# Nanobody side chains at the surface of a bacterial integrase

The target was an integrase from Bacilli, possibly a single domain of it: MRIQMRLSKEARVVLEELKLEYLKKGEDKTSGVIVDEIFKHFSSNFQKVDWKSVQSAPKFNEILADYTSVNPTTLNLSNSTISTMSYIRDHFNYILDMKRTVYRSFVIRLVLKAYKLEKEGTDIYL

The starting binder was a nanobody of 113 residues: DVQLQASGGGSVQAGGSLRLSCVASQNLSSTTVVGWYRQVPGSQRERVALINNETIFYAGSVEGRFTISRDNAKNSIYLQMNNLKPEDSAVYYCRAVAKKSYWGQGTQVTVSS

The site combined the target's helical residues His41, Lys48, Glu118 and Lys119 with the loop residues Ser44, Asn45, Gly121, Asp123, Tyr125 and Leu126. All three of the nanobody's CDR loops reached it, as did framework Arg47. Numbering is sequential along each chain and follows no antibody scheme.

Every structure and binding outcome here was computed, and none was measured. Each step changed the parent, meaning the best design up to that point.

## Step 1: V33I+F57L+V97I

With V33I+F57L+V97I, one change in each CDR, predicted affinity increased, and this variant became the parent. Binder Ile33 kept the valine's packing against target Asn45 and Tyr125 and also reached Lys48, while Ile97 stayed against Lys48 and Tyr125. The backbone of binder Thr31 gained a hydrogen bond to the same lysine.

Leu57 retained target Glu118 but gave up His41 and Lys119. Binder Leu50 also loosened from Glu118, and Asn53 lost its bond to the target's Lys40 backbone. Fuller packing around Lys48 may have outweighed these losses, though no single change could be credited.

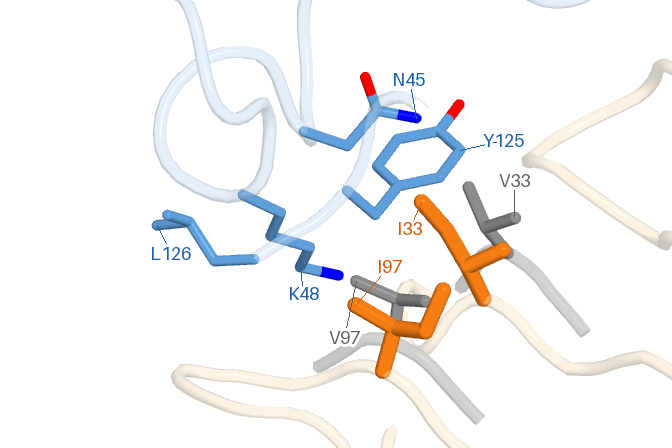
V97I and V33I, with old side chains gray, new ones orange, and target Asn45, Lys48, Tyr125 and Leu126 blue. Throughout, dashed lines are the polar contacts of just the one model drawn; a bond that most other predictions lack is treated as absent in the text.

## Step 2: L50W+L57S+R95T

L50W+L57S+R95T decreased predicted affinity sharply and was dropped. The variant could not be placed reliably on the target. In the parent, CDR2 Leu50 had grazed target Glu118 and Tyr125, Leu57 had rested on Glu118, and CDR3 Arg95 had formed a salt bridge with Asp123. Added bulk, lost packing and lost charge were all possible causes.

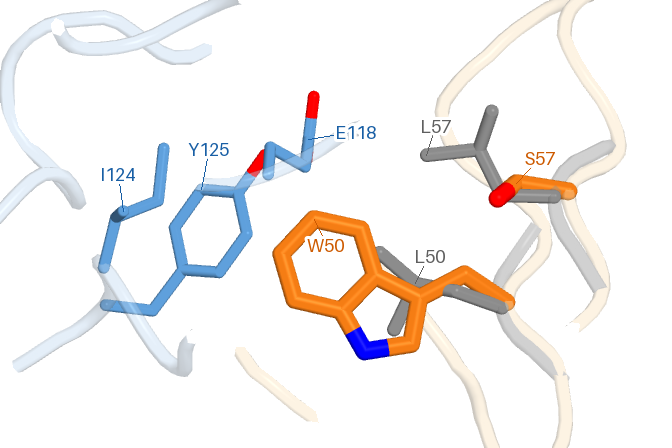
L50W and L57S laid onto the parent's pose, near target Glu118, Ile124 and Tyr125.

## Step 3: N52I

N52I, in CDR2, increased predicted affinity and was carried forward. The asparagine had hydrogen-bonded to target His41, Asn45 and Tyr125, whereas isoleucine packed against the rings of His41 and Tyr125. Binder Arg95 gained a bond to the Tyr125 backbone, and Thr55 lost one to His41. Burying an amide means stripping away its water, so a nonpolar side chain may have suited these rings better.

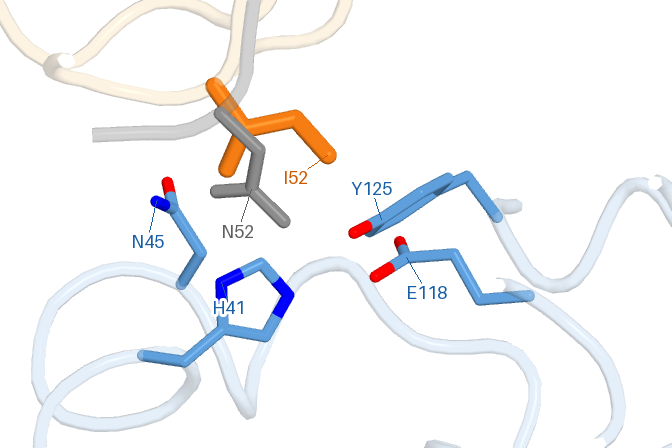
N52I among target His41, Asn45, Glu118 and Tyr125.

## Step 4: L50G

L50G brought a large decrease in predicted affinity, so leucine stayed. This CDR2 side chain had leaned on target Tyr125, and without it no dependable binding mode emerged. Glycine probably left a gap beside the ring and may also have loosened the backbone.

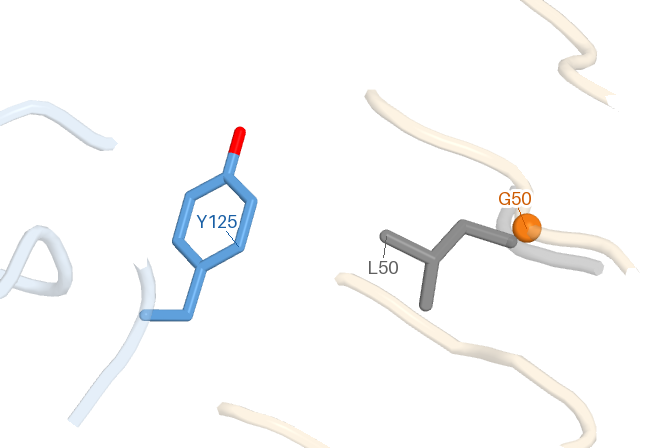
L50G beside target Tyr125.

## Step 5: T31D+N53Q+I97D

After T31D+N53Q+I97D, predicted affinity decreased steeply, and the parent was retained. The variant's placement was uncertain. Previously, binder Thr31 had bonded through its backbone to target Lys48, Asn53 had bonded to Ser44, and Ile97 had covered Lys48 and Tyr125. A carboxylate at 97 was plausibly costly to bury even beside a lysine, but its effect was not isolated.

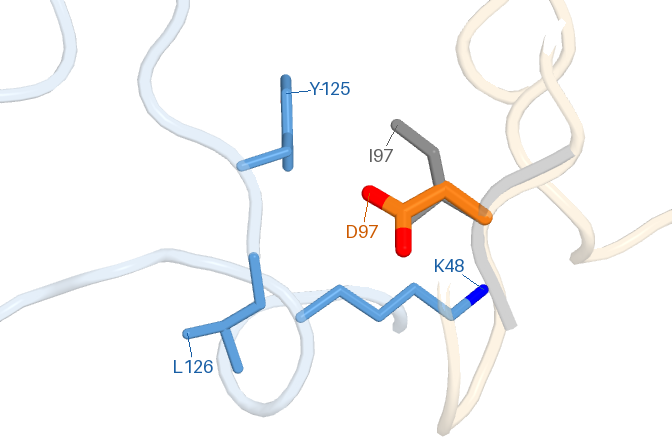
I97D superimposed on the parent's pose, with target Lys48, Tyr125 and Leu126.

## Step 6: N53G+T55N+I97V

The combination N53G+T55N+I97V decreased predicted affinity and was set aside. In CDR2, Gly53 lost the hydrogen bond to target Ser44, while Asn55 bonded to and packed against His41, which threonine had only brushed. Val97 still met Lys48 and Tyr125. The new contact apparently failed to offset the missing bond, the smaller side chain at 97, or both.

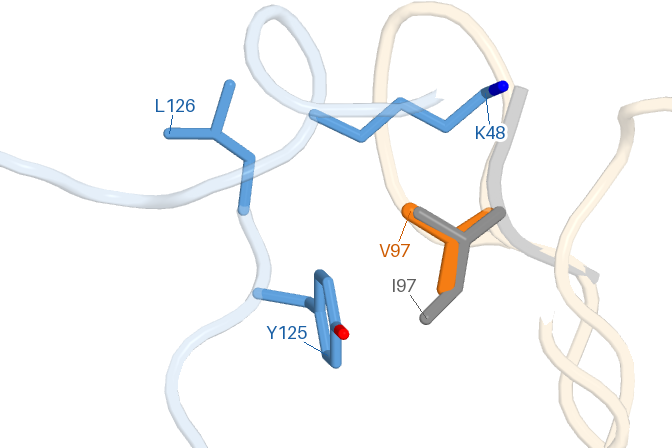
I97V near target Lys48, Tyr125 and Leu126.

## Step 7: T31Q

T31Q left predicted affinity essentially unchanged, and the parent kept threonine. This CDR1 position bonded to target Lys48 through its backbone both before and after, which probably explained why a longer polar side chain made little difference.

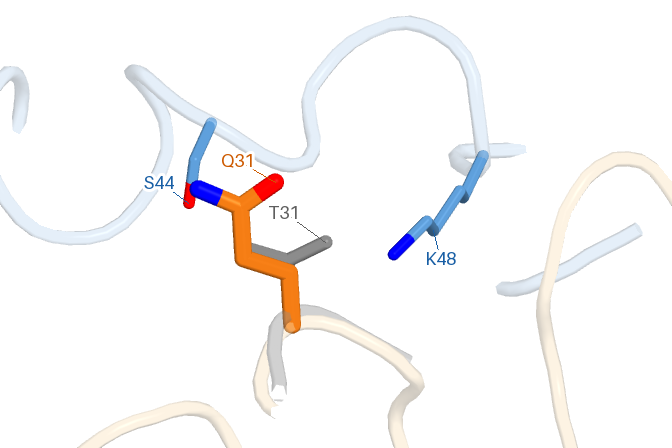
T31Q with target Ser44 and Lys48.

## Step 8: A98P

A98P, in CDR3, gave an increase in predicted affinity and joined the parent. Proline, like alanine, hardly touched target Lys48. Further along the loop, however, binder Ser101 gained a backbone-to-backbone hydrogen bond with target Leu126, while Arg95 lost its bond to that residue. Proline restricts the main chain, so the benefit may have come from shaping the loop.

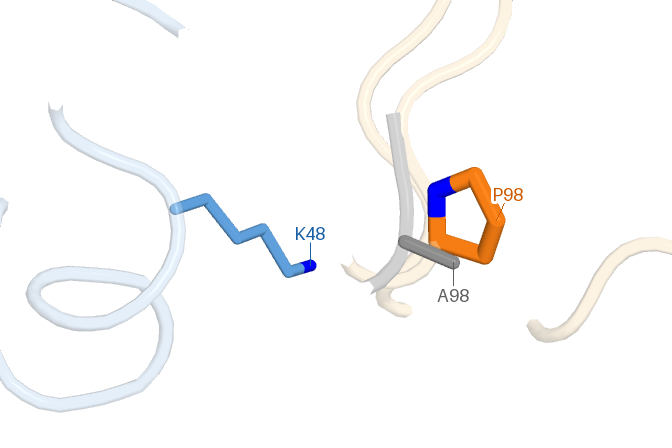
A98P next to target Lys48.

## Step 9: I52V

With I52V, predicted affinity held about level, and isoleucine remained. Valine kept the packing on target His41 but no longer reached Tyr125, while neighbouring binder Asn53 gained hydrogen bonds to Asn45 and the His41 backbone. These gains may have balanced the loss.

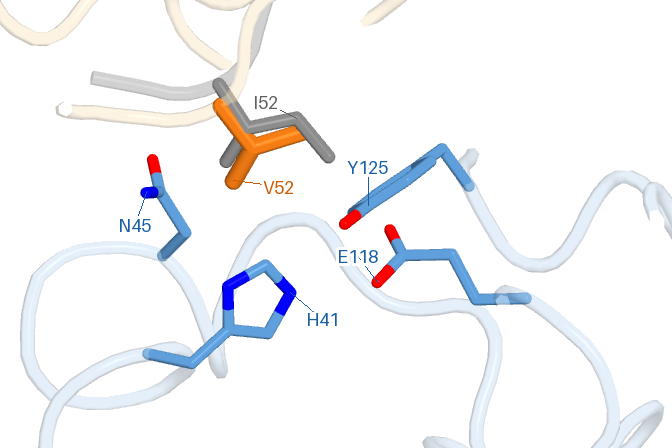
I52V amid target His41, Asn45, Glu118 and Tyr125.

## Step 10: T31I

T31I decreased predicted affinity and was not kept. Position 31 lost its backbone bond to target Lys48 and had no steady partner, although binder Thr32 gained bonds to Asn45 and Lys48, and the Ile97 backbone bonded to Lys48. The contacts alone did not explain the decrease. Since glutamine had been tolerated, this position may prefer a polar side chain.

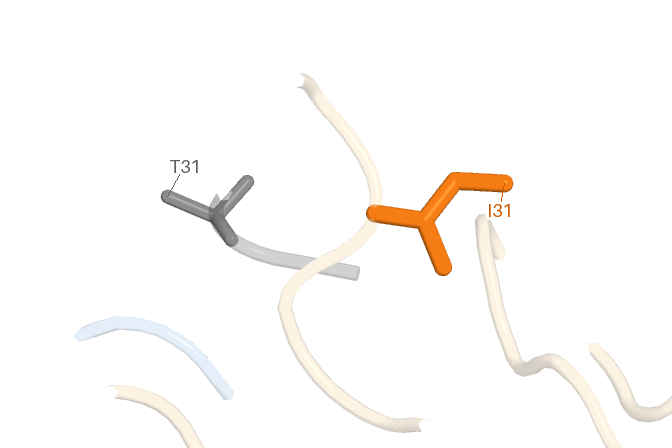
T31I, with the parent laid onto the new pose and no target residue near enough to draw.

## Step 11: L50F+P98L+S101Y

For L50F+P98L+S101Y, the decrease in predicted affinity was large, and the parent stood. No convincing complex was modelled. The changes replaced the leucine against target Tyr125, the CDR3 proline and the serine bonded to target Leu126. All added bulk, so crowding was plausible, but this step could not separate them.

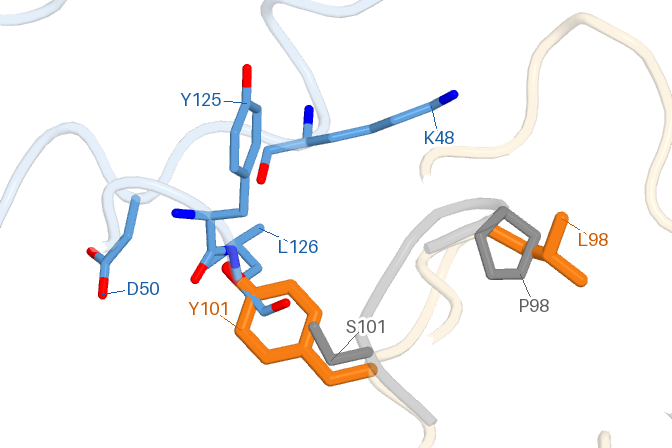
S101Y and P98L overlaid on the parent's pose, with target Lys48, Asp50, Tyr125 and Leu126.

## Step 12: R95N

R95N greatly decreased predicted affinity, so arginine was kept. In CDR3 it had paired with target Asp123 and hydrogen-bonded to the Tyr125 backbone, whereas the variant had no well-defined position. Asparagine is neutral and much shorter, and presumably could replace neither the charge nor the reach.

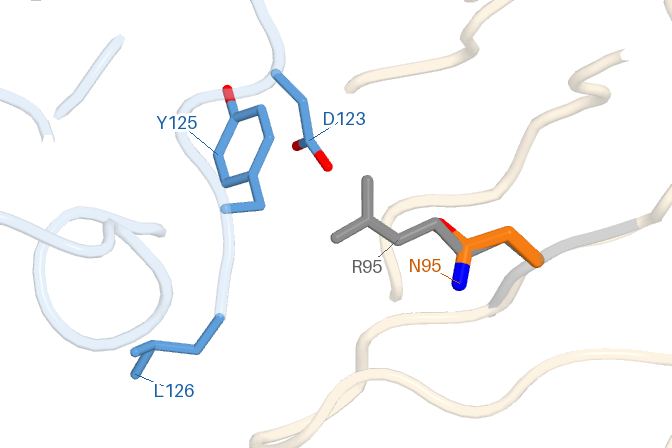
R95N placed on the parent's pose, beside target Asp123, Tyr125 and Leu126.

## Step 13: I33E

I33E was discarded after a steep decrease in predicted affinity. The CDR1 isoleucine had nestled against target Asn45, Lys48 and Tyr125, and the glutamate variant could not be positioned with confidence. Although Lys48 offered an opposite charge, this spot seemed to need nonpolar packing more.

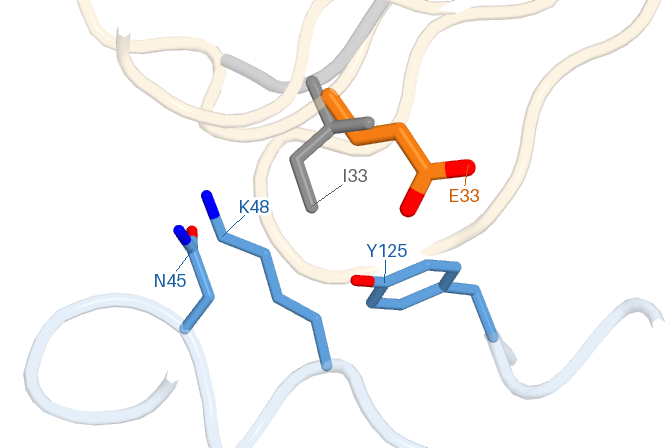
I33E laid onto the parent's pose, with target Asn45, Lys48 and Tyr125.

## Step 14: S101A

With S101A, predicted affinity decreased sharply, and serine stayed. It had held the backbone of target Leu126 through both its hydroxyl and its main chain, whereas alanine made only glancing contact. New bonds from binder Arg95 to Leu126 and from the Pro98 backbone to Lys48 did not compensate. The hydroxyl probably helped keep the two backbones aligned.

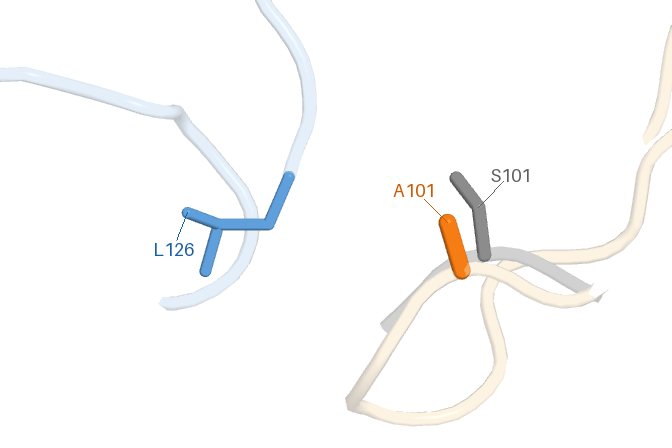
S101A beside target Leu126.

## Step 15: S101R

S101R also caused a large decrease in predicted affinity, leaving the parent in place. Serine's bonds to target Leu126 gave way to an unresolved binding mode. Arginine can donate hydrogen bonds too, but was probably too long for this close approach.

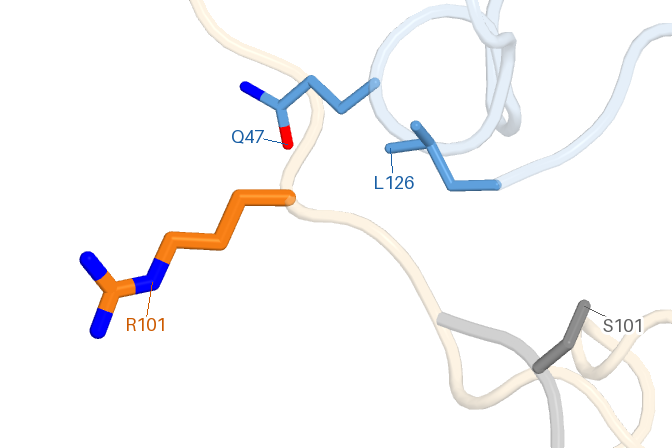
R at position 101 (S101R) superimposed on the parent's pose, near target Gln47 and Leu126.

## Step 16: L50F

On its own, L50F decreased predicted affinity greatly and was rejected. Phenylalanine still packed against target Tyr125, and the binder's Pro98 backbone gained a bond to Lys48, so the contacts offered no clear explanation. Together with the glycine result, this suggested that leucine's size and shape mattered.

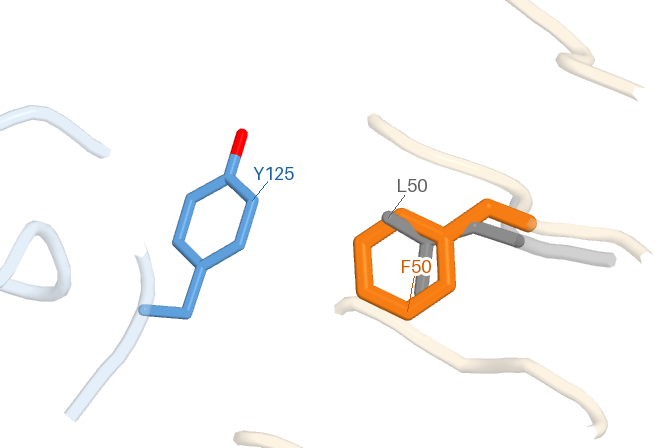
L50F against target Tyr125.

## The final design and what the target wants

The best design carried V33I+N52I+F57L+V97I+A98P: DVQLQASGGGSVQAGGSLRLSCVASQNLSSTTIVGWYRQVPGSQRERVALIINETILYAGSVEGRFTISRDNAKNSIYLQMNNLKPEDSAVYYCRAIPKKSYWGQGTQVTVSS

Its predicted affinity was far above that of the starting nanobody, and its interface was modelled with confidence.

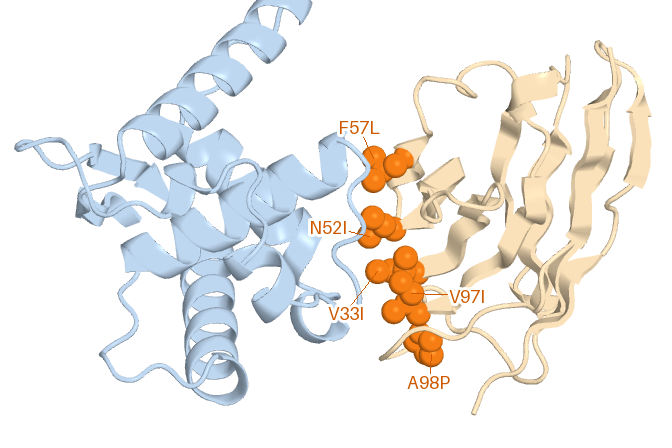
The final complex, with the target pale blue, the binder pale orange and side chains that differ from the start as orange spheres.

The predictions favored aliphatic side chains around target Tyr125: isoleucine at binder positions 33 and 97, both also meeting Lys48, leucine at 50, and isoleucine at 52 against His41, where valine did about as well. Beside that cluster, they favored Arg95 paired with target Asp123, Ser101 bonded to the Leu126 backbone, and proline at 98. Binder Arg47, Asn53 and Leu57 also made contacts but were never changed alone, and position 31 accepted either threonine or glutamine.

By the same predictions, a designer should avoid putting acidic residues into the nonpolar cluster, glycine or an aromatic ring at 50, or isoleucine at 31, and should avoid giving up Arg95 or Ser101.